# Nanobody variants against an HPt domain-containing protein

The target was an HPt domain-containing protein from *Nitrosopumilus* sp.

Target sequence: MSDEFIKIATEEINEEISELDKLLSTCQNDANIFSSADKFQQHTHKIKGLSPMMGKEELDSFSAILDSLLKKMIGGMTINGIFNDMRDSVSLMKQSMSEPDCDLAEIKSRISKSLNNLK

Starting nanobody, numbered sequentially along the chain: QVKLEESGGGLVQAGRSLRLSCAASEHFSSFAIMGWFRQAPGKERESVAVISISNGRASYADSVKGRFTISRDNAKKTLYLQMNSLKPEDTAVYYCAALDETEDFTLSWGQGTQVTVSS

Predicted structure:
Amino acid sequence: MSDEFIKIATEEINEEISELDKLLSTCQNDANIFSSADKFQQHTHKIKGLSPMMGKEELDSFSAILDSLLKKMIGGMTINGIFNDMRDSVSLMKQSMSEPDCDLAEIKSRISKSLNNLK
Amino acid sequence: QVKLEESGGGLVQAGRSLRLSCAASEHFSSFAIMGWFRQAPGKERESVAVISISNGRASYADSVKGRFTISRDNAKKTLYLQMNSLKPEDTAVYYCAALDETEDFTLSWGQGTQVTVSS
């Protein structure tokens, strides 16, 4: 993908992560995440959609898993520990945008396990 | 399916100006990013100008900065490329592209319009 397209997409992803950070700052517990799941999902939807345009495979796969989990929560599912997982997720997404070797494997595993247990 | 149709190409003398138009089948609120790309014979397709639909921020290739301007008319569902001070190096097929954000972030392309700049 071209440098100009990547620049615009990168700026948009960073804005979406900043919005996630702001939304998270209004939350204190799992229940607050559940009640705002639709708002969180609006931002993960955009991050998931734009990530392939930048060639960020790890962010793409992670944001897709997180987006899927948020969709389940919108559907009424509850997940113990989601506040801490969301806080860690947003922090690591932010880090991944500035650090090319940021390791997302551990948080992806936690979110994937939560998603798989909702069968 | 998004359809994009370019027009305004043609043969023009170096130093002159040309304006390209791209008519979209969807309202621009359906797109995240739009842009103009070009492909000269024997070369890879390259971006020329890219614009974020949400905030209007644009990025330009170094080779066209100060000469080309991307703009849009939301009411007419039309994207423009104003090309001033044209050079023979600008000779290419010009393509409009749009990234649809409403579903799966699909990148759509027009059929292209030929711009030929003579010495």
């Amino acid at each position: 993908m071209s440098d100009e397209f990547i620049k615009i997409a990168t700026e948009e992803i960073n804005e979406e992560i900043s919005e996630l950070d702001k939304l998270l700052s209004t939350c204190q517990n799992d229940a607050n995440i559940f009640s705002s799941a639709d708002k969180f999902q609006q931002h993960t939807h955009k991050i998931k959609g734009l990530s392939p345009m930048m060639g960020k495979e790890e962010l793409d796969s992670f944001s897709a898993i997180l987006d899927s989990l948020l969709k389940k929560m919108i559907g009424g599912m509850t997940i113990n520990g989601i506040f801490n997982d969301m806080r860690d997720s947003v922090s690591l997404m932010k880090q991944s945008m500035s650090e090319p070797d940021c390791d997302l494997a551990e948080i992806k595993s936690r979110i994937s396990k939560s998603l798989n247990n909702l069968k | 399916q998004v359809k994009l149709e370019e027009s305004g190409g043609g043969l023009v003398q170096a130093g002159r100006s040309l304006r390209l138009s791209c008519a979209a089948s969807e309202h621009f609120s359906s797109f995240a990013i739009m842009g103009w790309f070009r492909q000269a014979p024997g070369k890879e397709r390259e971006s020329v100008a890219v614009i974020s639909i949400s905030n209007g921020r644009a990025s330009y290739a170094d080779s066209v900065k100060g000469r080309f301007t991307i703009s849009r008319d939301n009411a007419k569902k039309t994207l423009y490329l104003q090309m001033n001070s044209l050079k023979p190096e600008d000779t290419a097929v010009y393509y409009c592209a749009a990234l649809d954000e409403t579903e799966d972030f699909t990148l759509s392309w027009g059929q292209g319009t030929q711009v030929t700049v003579s010495s």

All structures and binding effects described here were computed, and none should be taken as a laboratory result.

## CDR2 and CDR3 side chains

The first variant changed the binder's Val50 to Asn and Glu103 to Leu, and its predicted affinity was much lower. Val50 had rested against the target's Glu4, Phe5 and Ile8, whereas Glu103 only grazed its His45. No reliable complex emerged. A polar amide may suit that largely hydrophobic patch poorly, although the two changes were not separated.

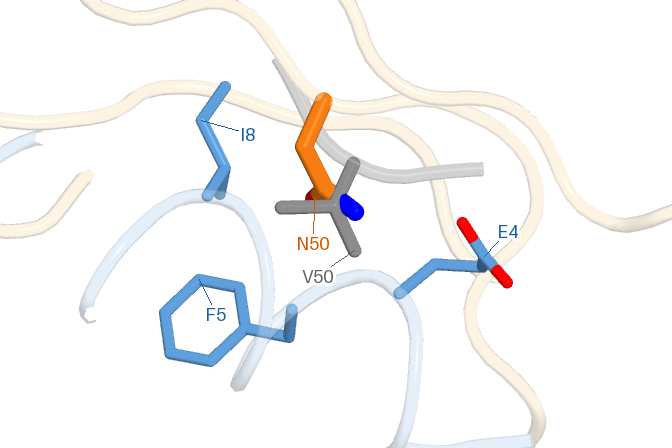
Val50 to Asn beside Glu4, Phe5 and Ile8, with the old side chain in gray, the new one in orange and target residues in blue. Throughout, dashed lines are the polar contacts of just the one model drawn; a bond that most other predictions lack is treated as absent in the text.

Changing Ser52 to Tyr and Asn55 to Ile also gave a far lower predicted affinity. Ser52 had hydrogen-bonded to the target's Glu12, and Asn55 lay at the fringe of its Glu15. The variant could not be placed with confidence, perhaps because a bulky ring did not fit where the small serine had been.

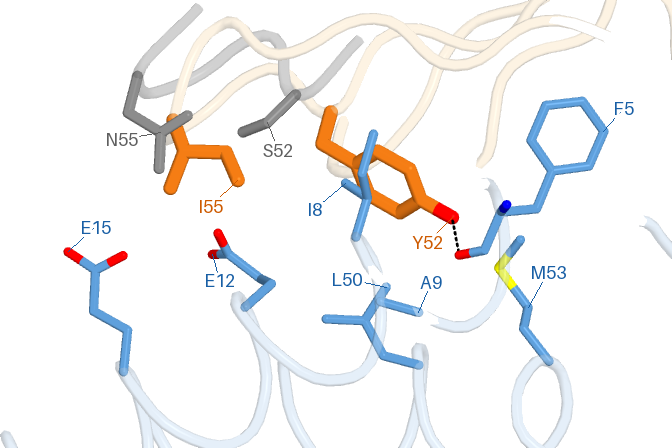
Ser52 to Tyr and Asn55 to Ile, with target residues including Ile8, Glu12 and Glu15.

With Leu99 changed to Phe and Phe105 to Tyr, predicted affinity fell steeply. Phe99 kept the target's Phe5 and Met53 and added its Leu50, while Tyr105 lost Lys46 and Leu50, retaining only His45 and Gly49. The enlarged side chains may have competed for space, and a new hydrogen bond from binder Ser54 to target Glu12 did not compensate.

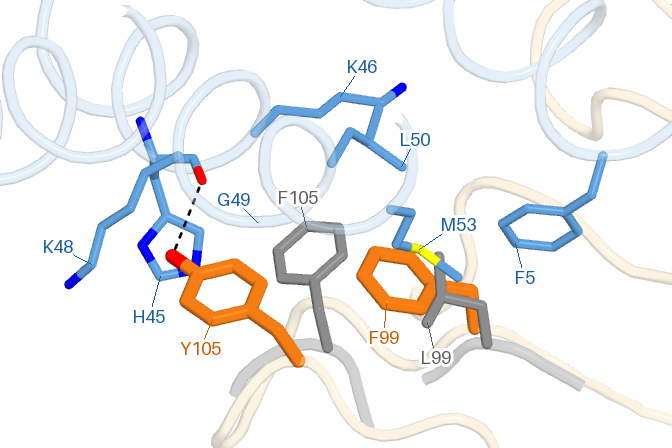
Leu99 to Phe and Phe105 to Tyr near the target's Phe5, His45, Leu50 and Met53.

A variant combining Ala58 to Phe, Ser59 to Pro and Leu99 to Met had much lower predicted affinity. Ser59 had lain against the target's Glu4 and Ile8, and Leu99 against its Phe5 and Met53. Proline may have distorted the binder's strand, but without a dependable model the cause remained open.

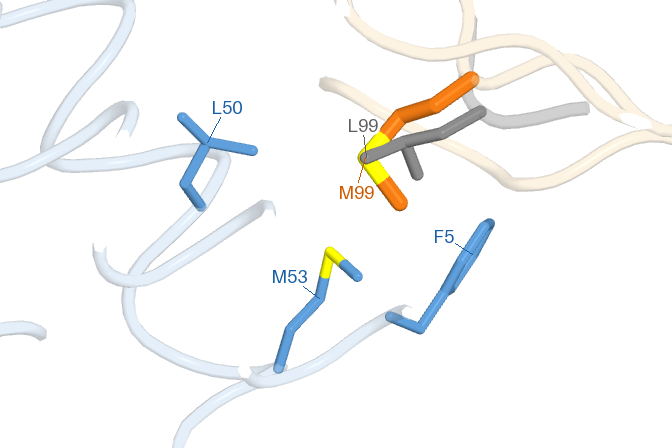
Leu99 to Met with the target's Phe5, Leu50 and Met53.

## Around binder positions 57 to 59

Changing Arg57 to Leu and Phe105 to Tyr lowered predicted affinity. Leu57 traded salt bridges with the target's Glu11 and Glu15 for packing on its Ile8. This time Tyr105 kept all of the phenylalanine's partners, which made the lost charge pairing the more visible explanation.

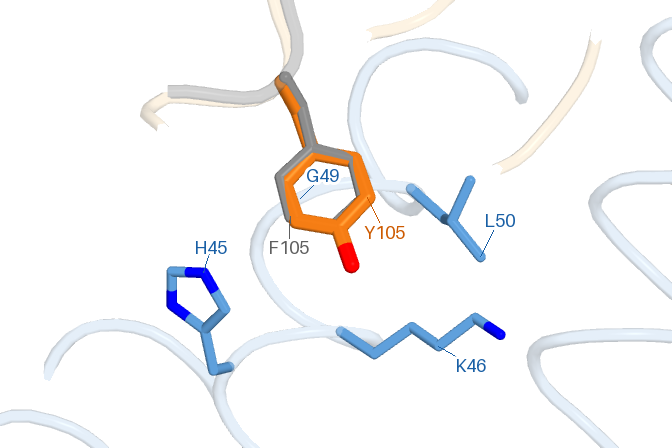
Phe105 to Tyr against the target's His45, Lys46, Gly49 and Leu50.

Predicted affinity was also lower after Ala32 to Val, Arg57 to Gly and Leu107 to Asn. Val32 reached the target's Glu12 and Leu50, and binder Ser54 bonded to Glu12. However, Gly57 made no salt bridges and Asn107 left the target's Phe5. Binder Glu101 and Phe105 also lost target Lys46 and Leu50, respectively, so the losses apparently outweighed the gains.

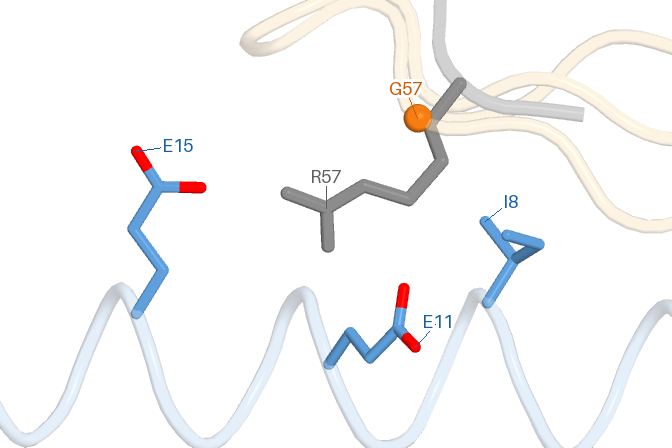
Arg57 to Gly near the target's Ile8, Glu11 and Glu15.

Ala58 to Trp, Ser59 to His and Leu107 to Asn together left predicted affinity far below that of the parent sequence. No trustworthy binding arrangement was found. Possible causes included crowding near the target's Ile8 and the removal of a hydrophobic partner for its Phe5.

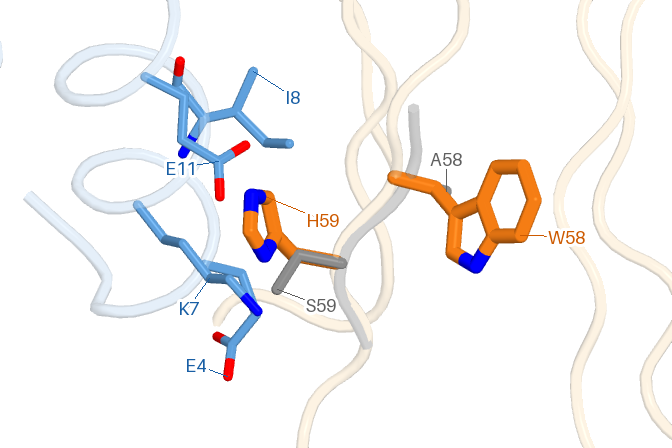
Ala58 to Trp and Ser59 to His, laid onto the earlier design's pose beside the target's Glu4, Lys7, Ile8 and Glu11.

Changing Arg57 to Lys and Ser59 to Gly sharply reduced predicted affinity. The binder's placement was again uncertain, although the positive charge remained. Lysine may not have reproduced arginine's bridges to the target's Glu11 and Glu15, and glycine offered no side chain to its Glu4 and Ile8.

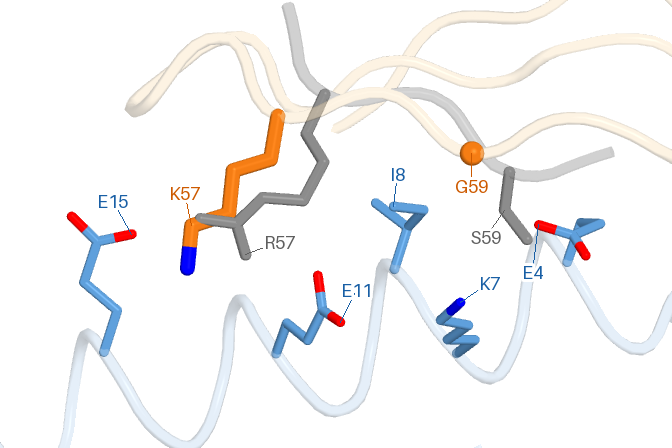
Arg57 to Lys and Ser59 to Gly near the target's Glu4, Ile8, Glu11 and Glu15.

After Asn55 to His, Arg57 to Ile and Ala58 to Ile, predicted affinity was essentially unchanged. Ile57 exchanged the salt bridges for packing on the target's Ile8 and Glu11, while Ile58 remained peripheral. His55 hydrogen-bonded to the target's Glu12 and lay against its Glu15, possibly offsetting the missing arginine. The starting design remained the parent sequence.

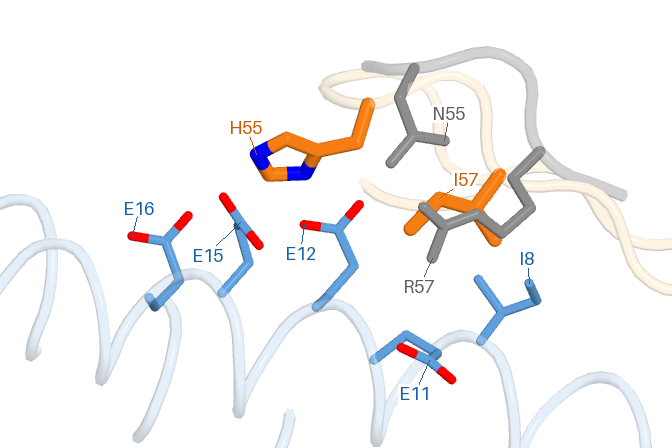
Asn55 to His and Arg57 to Ile with the target's Ile8, Glu11, Glu12 and Glu15.

## The CDR2 turn and the CDR3 loop

The variant with Ser52 to Pro and Asn55 to Tyr showed a large drop in predicted affinity. Pro52 met the target's Ile8 and Tyr55 its Glu15, but the hydrogen bond to its Glu12 disappeared. The added packing seemed a poor substitute for serine's hydroxyl.

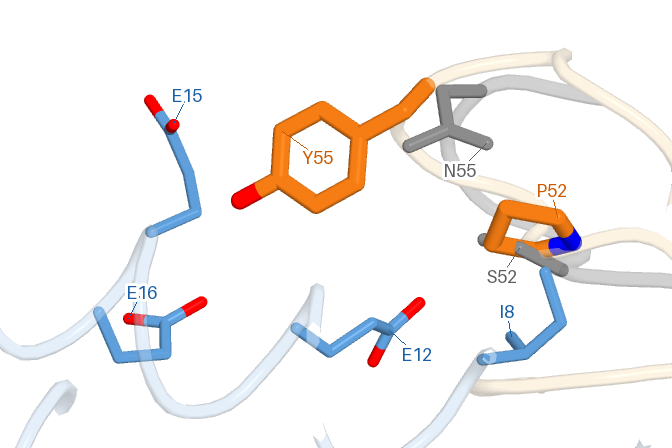
Ser52 to Pro and Asn55 to Tyr beside the target's Ile8, Glu12 and Glu15.

Changing Ser54 to Gly and Phe105 to Thr likewise made predicted affinity much lower. No convincing complex was obtained. Ser54 had hardly reached the target, whereas Phe105 had covered its His45, Lys46, Gly49 and Leu50, so losing the ring was the likelier cause. Glycine in a helix leaves a shallow hollow that a flat ring can fill.

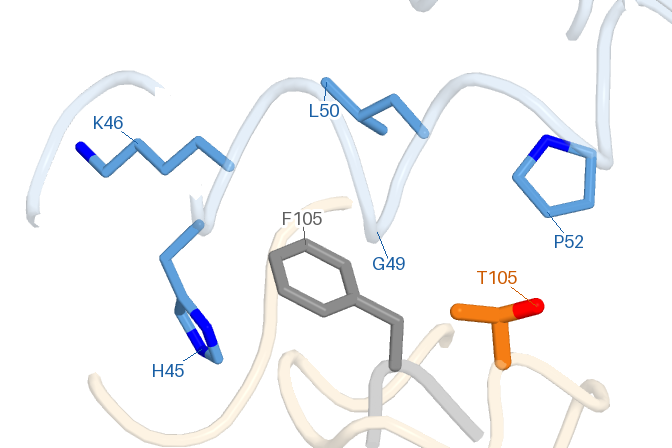
Phe105 to Thr opposite the target's His45, Lys46, Gly49 and Leu50.

Phe28 to Leu and Thr102 to Gly raised predicted affinity. Neither original residue had a persistent target contact, nor did Leu28. Gly102, however, formed a backbone hydrogen bond to the target's His45, and binder Glu103 gained a salt bridge to its Lys71. Glycine's flexibility may have let CDR3 settle closer. This variant became the parent sequence.

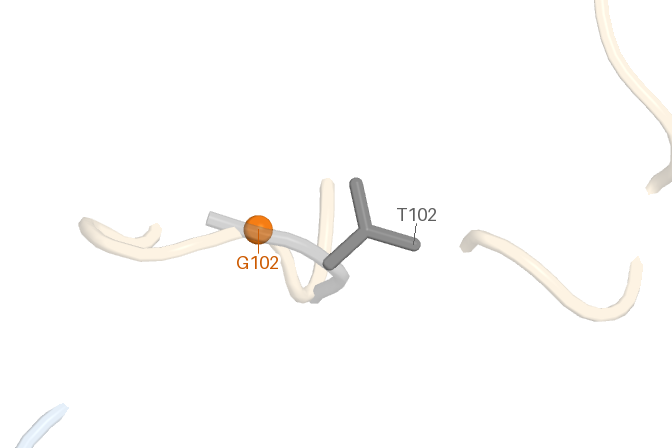
Thr102 to Gly, with no target residue near enough to be drawn.

On this background, Glu103 to Tyr and Asp104 to Trp gave lower predicted affinity. Tyr103 lost the salt bridge to the target's Lys71 and only brushed its His45, while position 104 still had no lasting contact. An acidic side chain appeared better suited to this lysine-bearing surface.

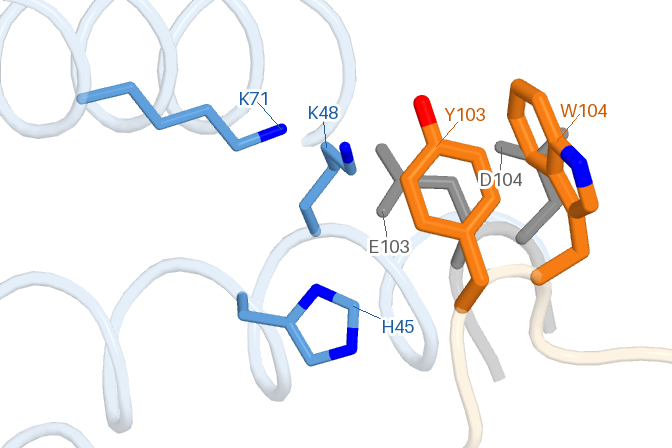
Glu103 to Tyr and Asp104 to Trp near the target's His45, Lys48 and Lys71.

With Ser54 changed to Glu and Asn55 to Arg, predicted affinity was higher. Arg55 replaced a hydrogen bond to the target's Glu15 with packing there and salt bridges to its Glu12 and Glu16. Glu54 took over the target's Lys46 from binder Glu101, although it lay near the like-charged target Glu16. Charge matching probably improved overall, and both changes were carried forward.

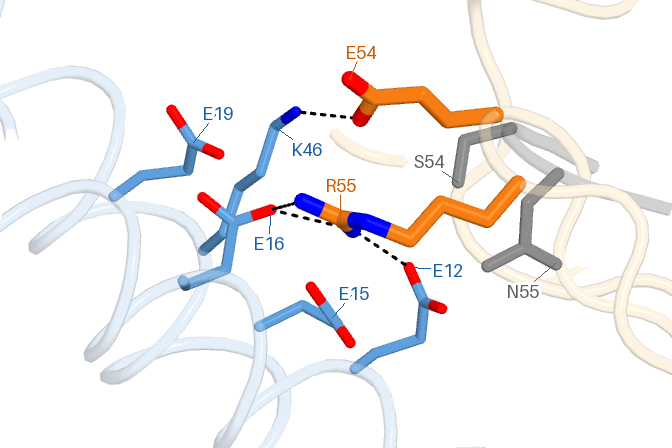
Ser54 to Glu and Asn55 to Arg with the target's Glu12, Glu15, Glu16 and Lys46.

Combining Ala58 to Ile, Asp100 to Lys and Asp104 to Pro increased predicted affinity further. Ile58 still only skimmed the target's Ile8 and the other two made no steady contact, suggesting an indirect effect. Binder Phe37 now met target Phe5, and binder Glu103 lay against target His45 and bridged to Lys48. Binder Glu54 no longer crowded target Glu16, though the backbone bonds from positions 101 and 102 to His45 were lost. All three changes entered the parent sequence.

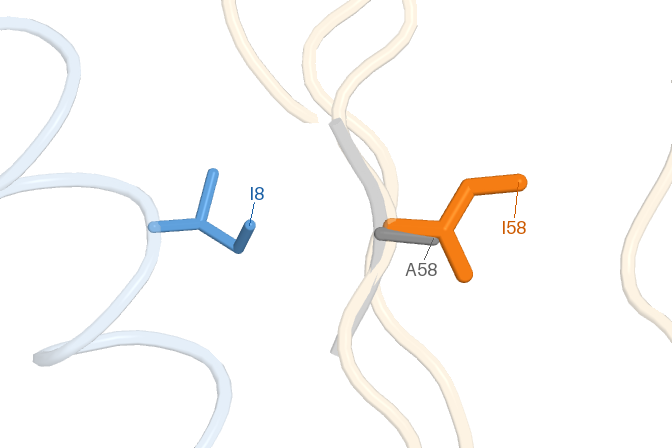
Ala58 to Ile beside the target's Ile8.

## The surface facing the target's first helix

Arg55 to Tyr, Ser59 to His and Leu99 to Ile produced a far lower predicted affinity. Tyr55 hydrogen-bonded to the target's Glu16 but could not retain the salt bridges, and binder Glu54 now lay near target Glu12 and Glu16, suggesting repulsion. Binder Leu107 also left target Met1 and Phe5. Ile99 kept its partners, and His59 added packing and a hydrogen bond to target Glu11, evidently without making up the deficit.

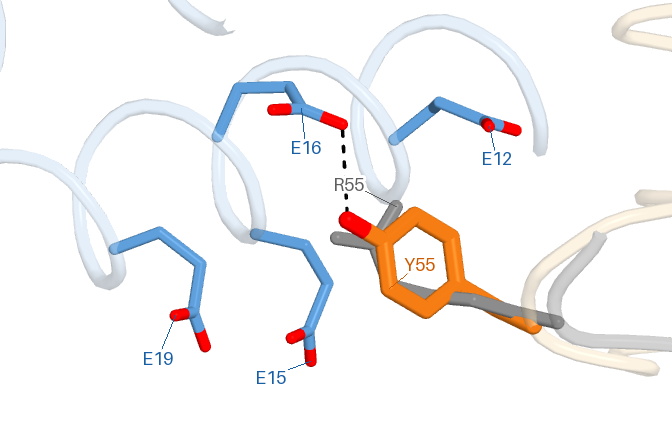
Arg55 to Tyr among the target's Glu12, Glu15, Glu16 and Glu19.

Predicted affinity dropped greatly on changing Ile33 to Pro and Ile58 to Met. Pro33 retained the target's Phe5 and Ile8 but lost its Ala9, while Met58 stayed marginal. Binder Arg55 lost its bridge to target Glu12, and binder Glu54 again approached target Glu16. Proline may have disturbed both the hydrophobic packing and the adjacent loop.

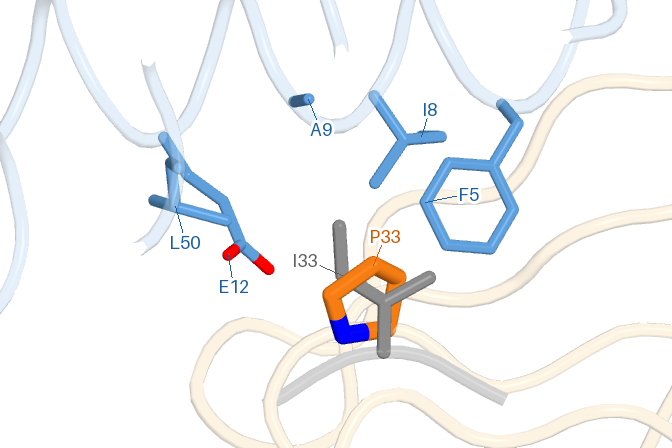
Ile33 to Pro with the target's Phe5, Ile8 and Ala9.

Changing Ser52 to Arg, Ile58 to Leu and Ser59 to Asp gave much lower predicted affinity. Arg52 formed salt bridges with the target's Glu11 and Glu12, but the binder shifted, and positions 58 and 59 lost contact. Despite new contacts from binder Phe37, Glu103 and Phe105, Ile33 left target Phe5 and Ala9, and Ser47 lost its bond to target Ser2. Arginine's bulk, or aspartate's charge near target Glu4, may have forced the move.

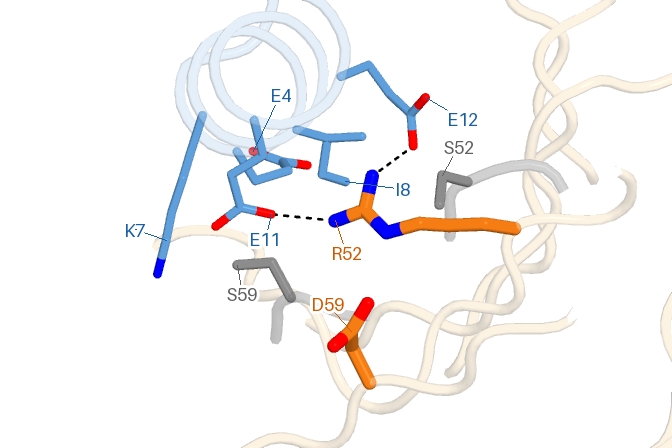
Ser52 to Arg and Ser59 to Asp near the target's Glu4, Ile8, Glu11 and Glu12.

## What the target wants from a binder

The best design carried Phe28 to Leu, Ser54 to Glu, Asn55 to Arg, Ala58 to Ile, Asp100 to Lys, Thr102 to Gly and Asp104 to Pro. Its interface was modelled confidently, and its predicted affinity was far higher than at the start.

Final sequence: QVKLEESGGGLVQAGRSLRLSCAASEHLSSFAIMGWFRQAPGKERESVAVISIERGRISYADSVKGRFTISRDNAKKTLYLQMNSLKPEDTAVYYCAALKEGEPFTLSWGQGTQVTVSS

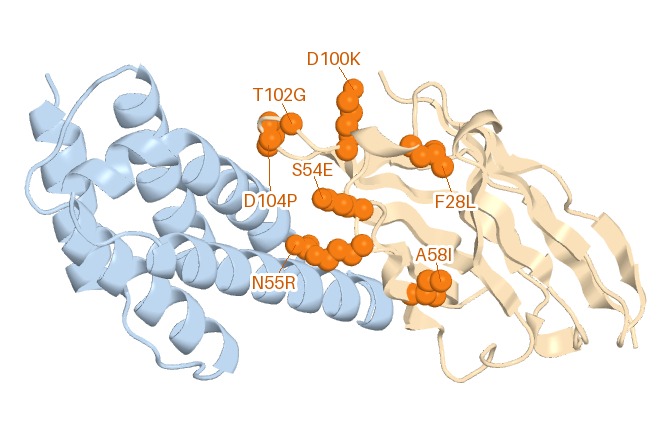
The final complex, with the target in pale blue, the binder in pale orange and side chains that differ from the start as orange spheres.

The predictions favored hydrophobic binder residues around the target's Phe5 and Ile8, supplied by Ile33, Phe37, Val50, Leu99 and Leu107, with Phe105 lying over target Gly49 and Leu50. Small polar side chains suited binder positions 47, 52 and 59, where serines met target Ser2, Glu4, Ile8 and Glu12. Around this core, the models favored complementary charge: binder Arg55 and Arg57 toward target Glu12, Glu15 and Glu16, binder Glu54 toward Lys46, and binder Glu103 toward Lys48 and Lys71. Gly102 and Pro104 may have helped shape CDR3.

Because changes always came in groups, the role of each remained an inference. The predictions nevertheless argued against replacing Ser52 or Ser59, introducing polar residues at binder positions 50 or 107, putting proline at 33, shrinking Phe105, or removing a salt bridge without a compensating contact.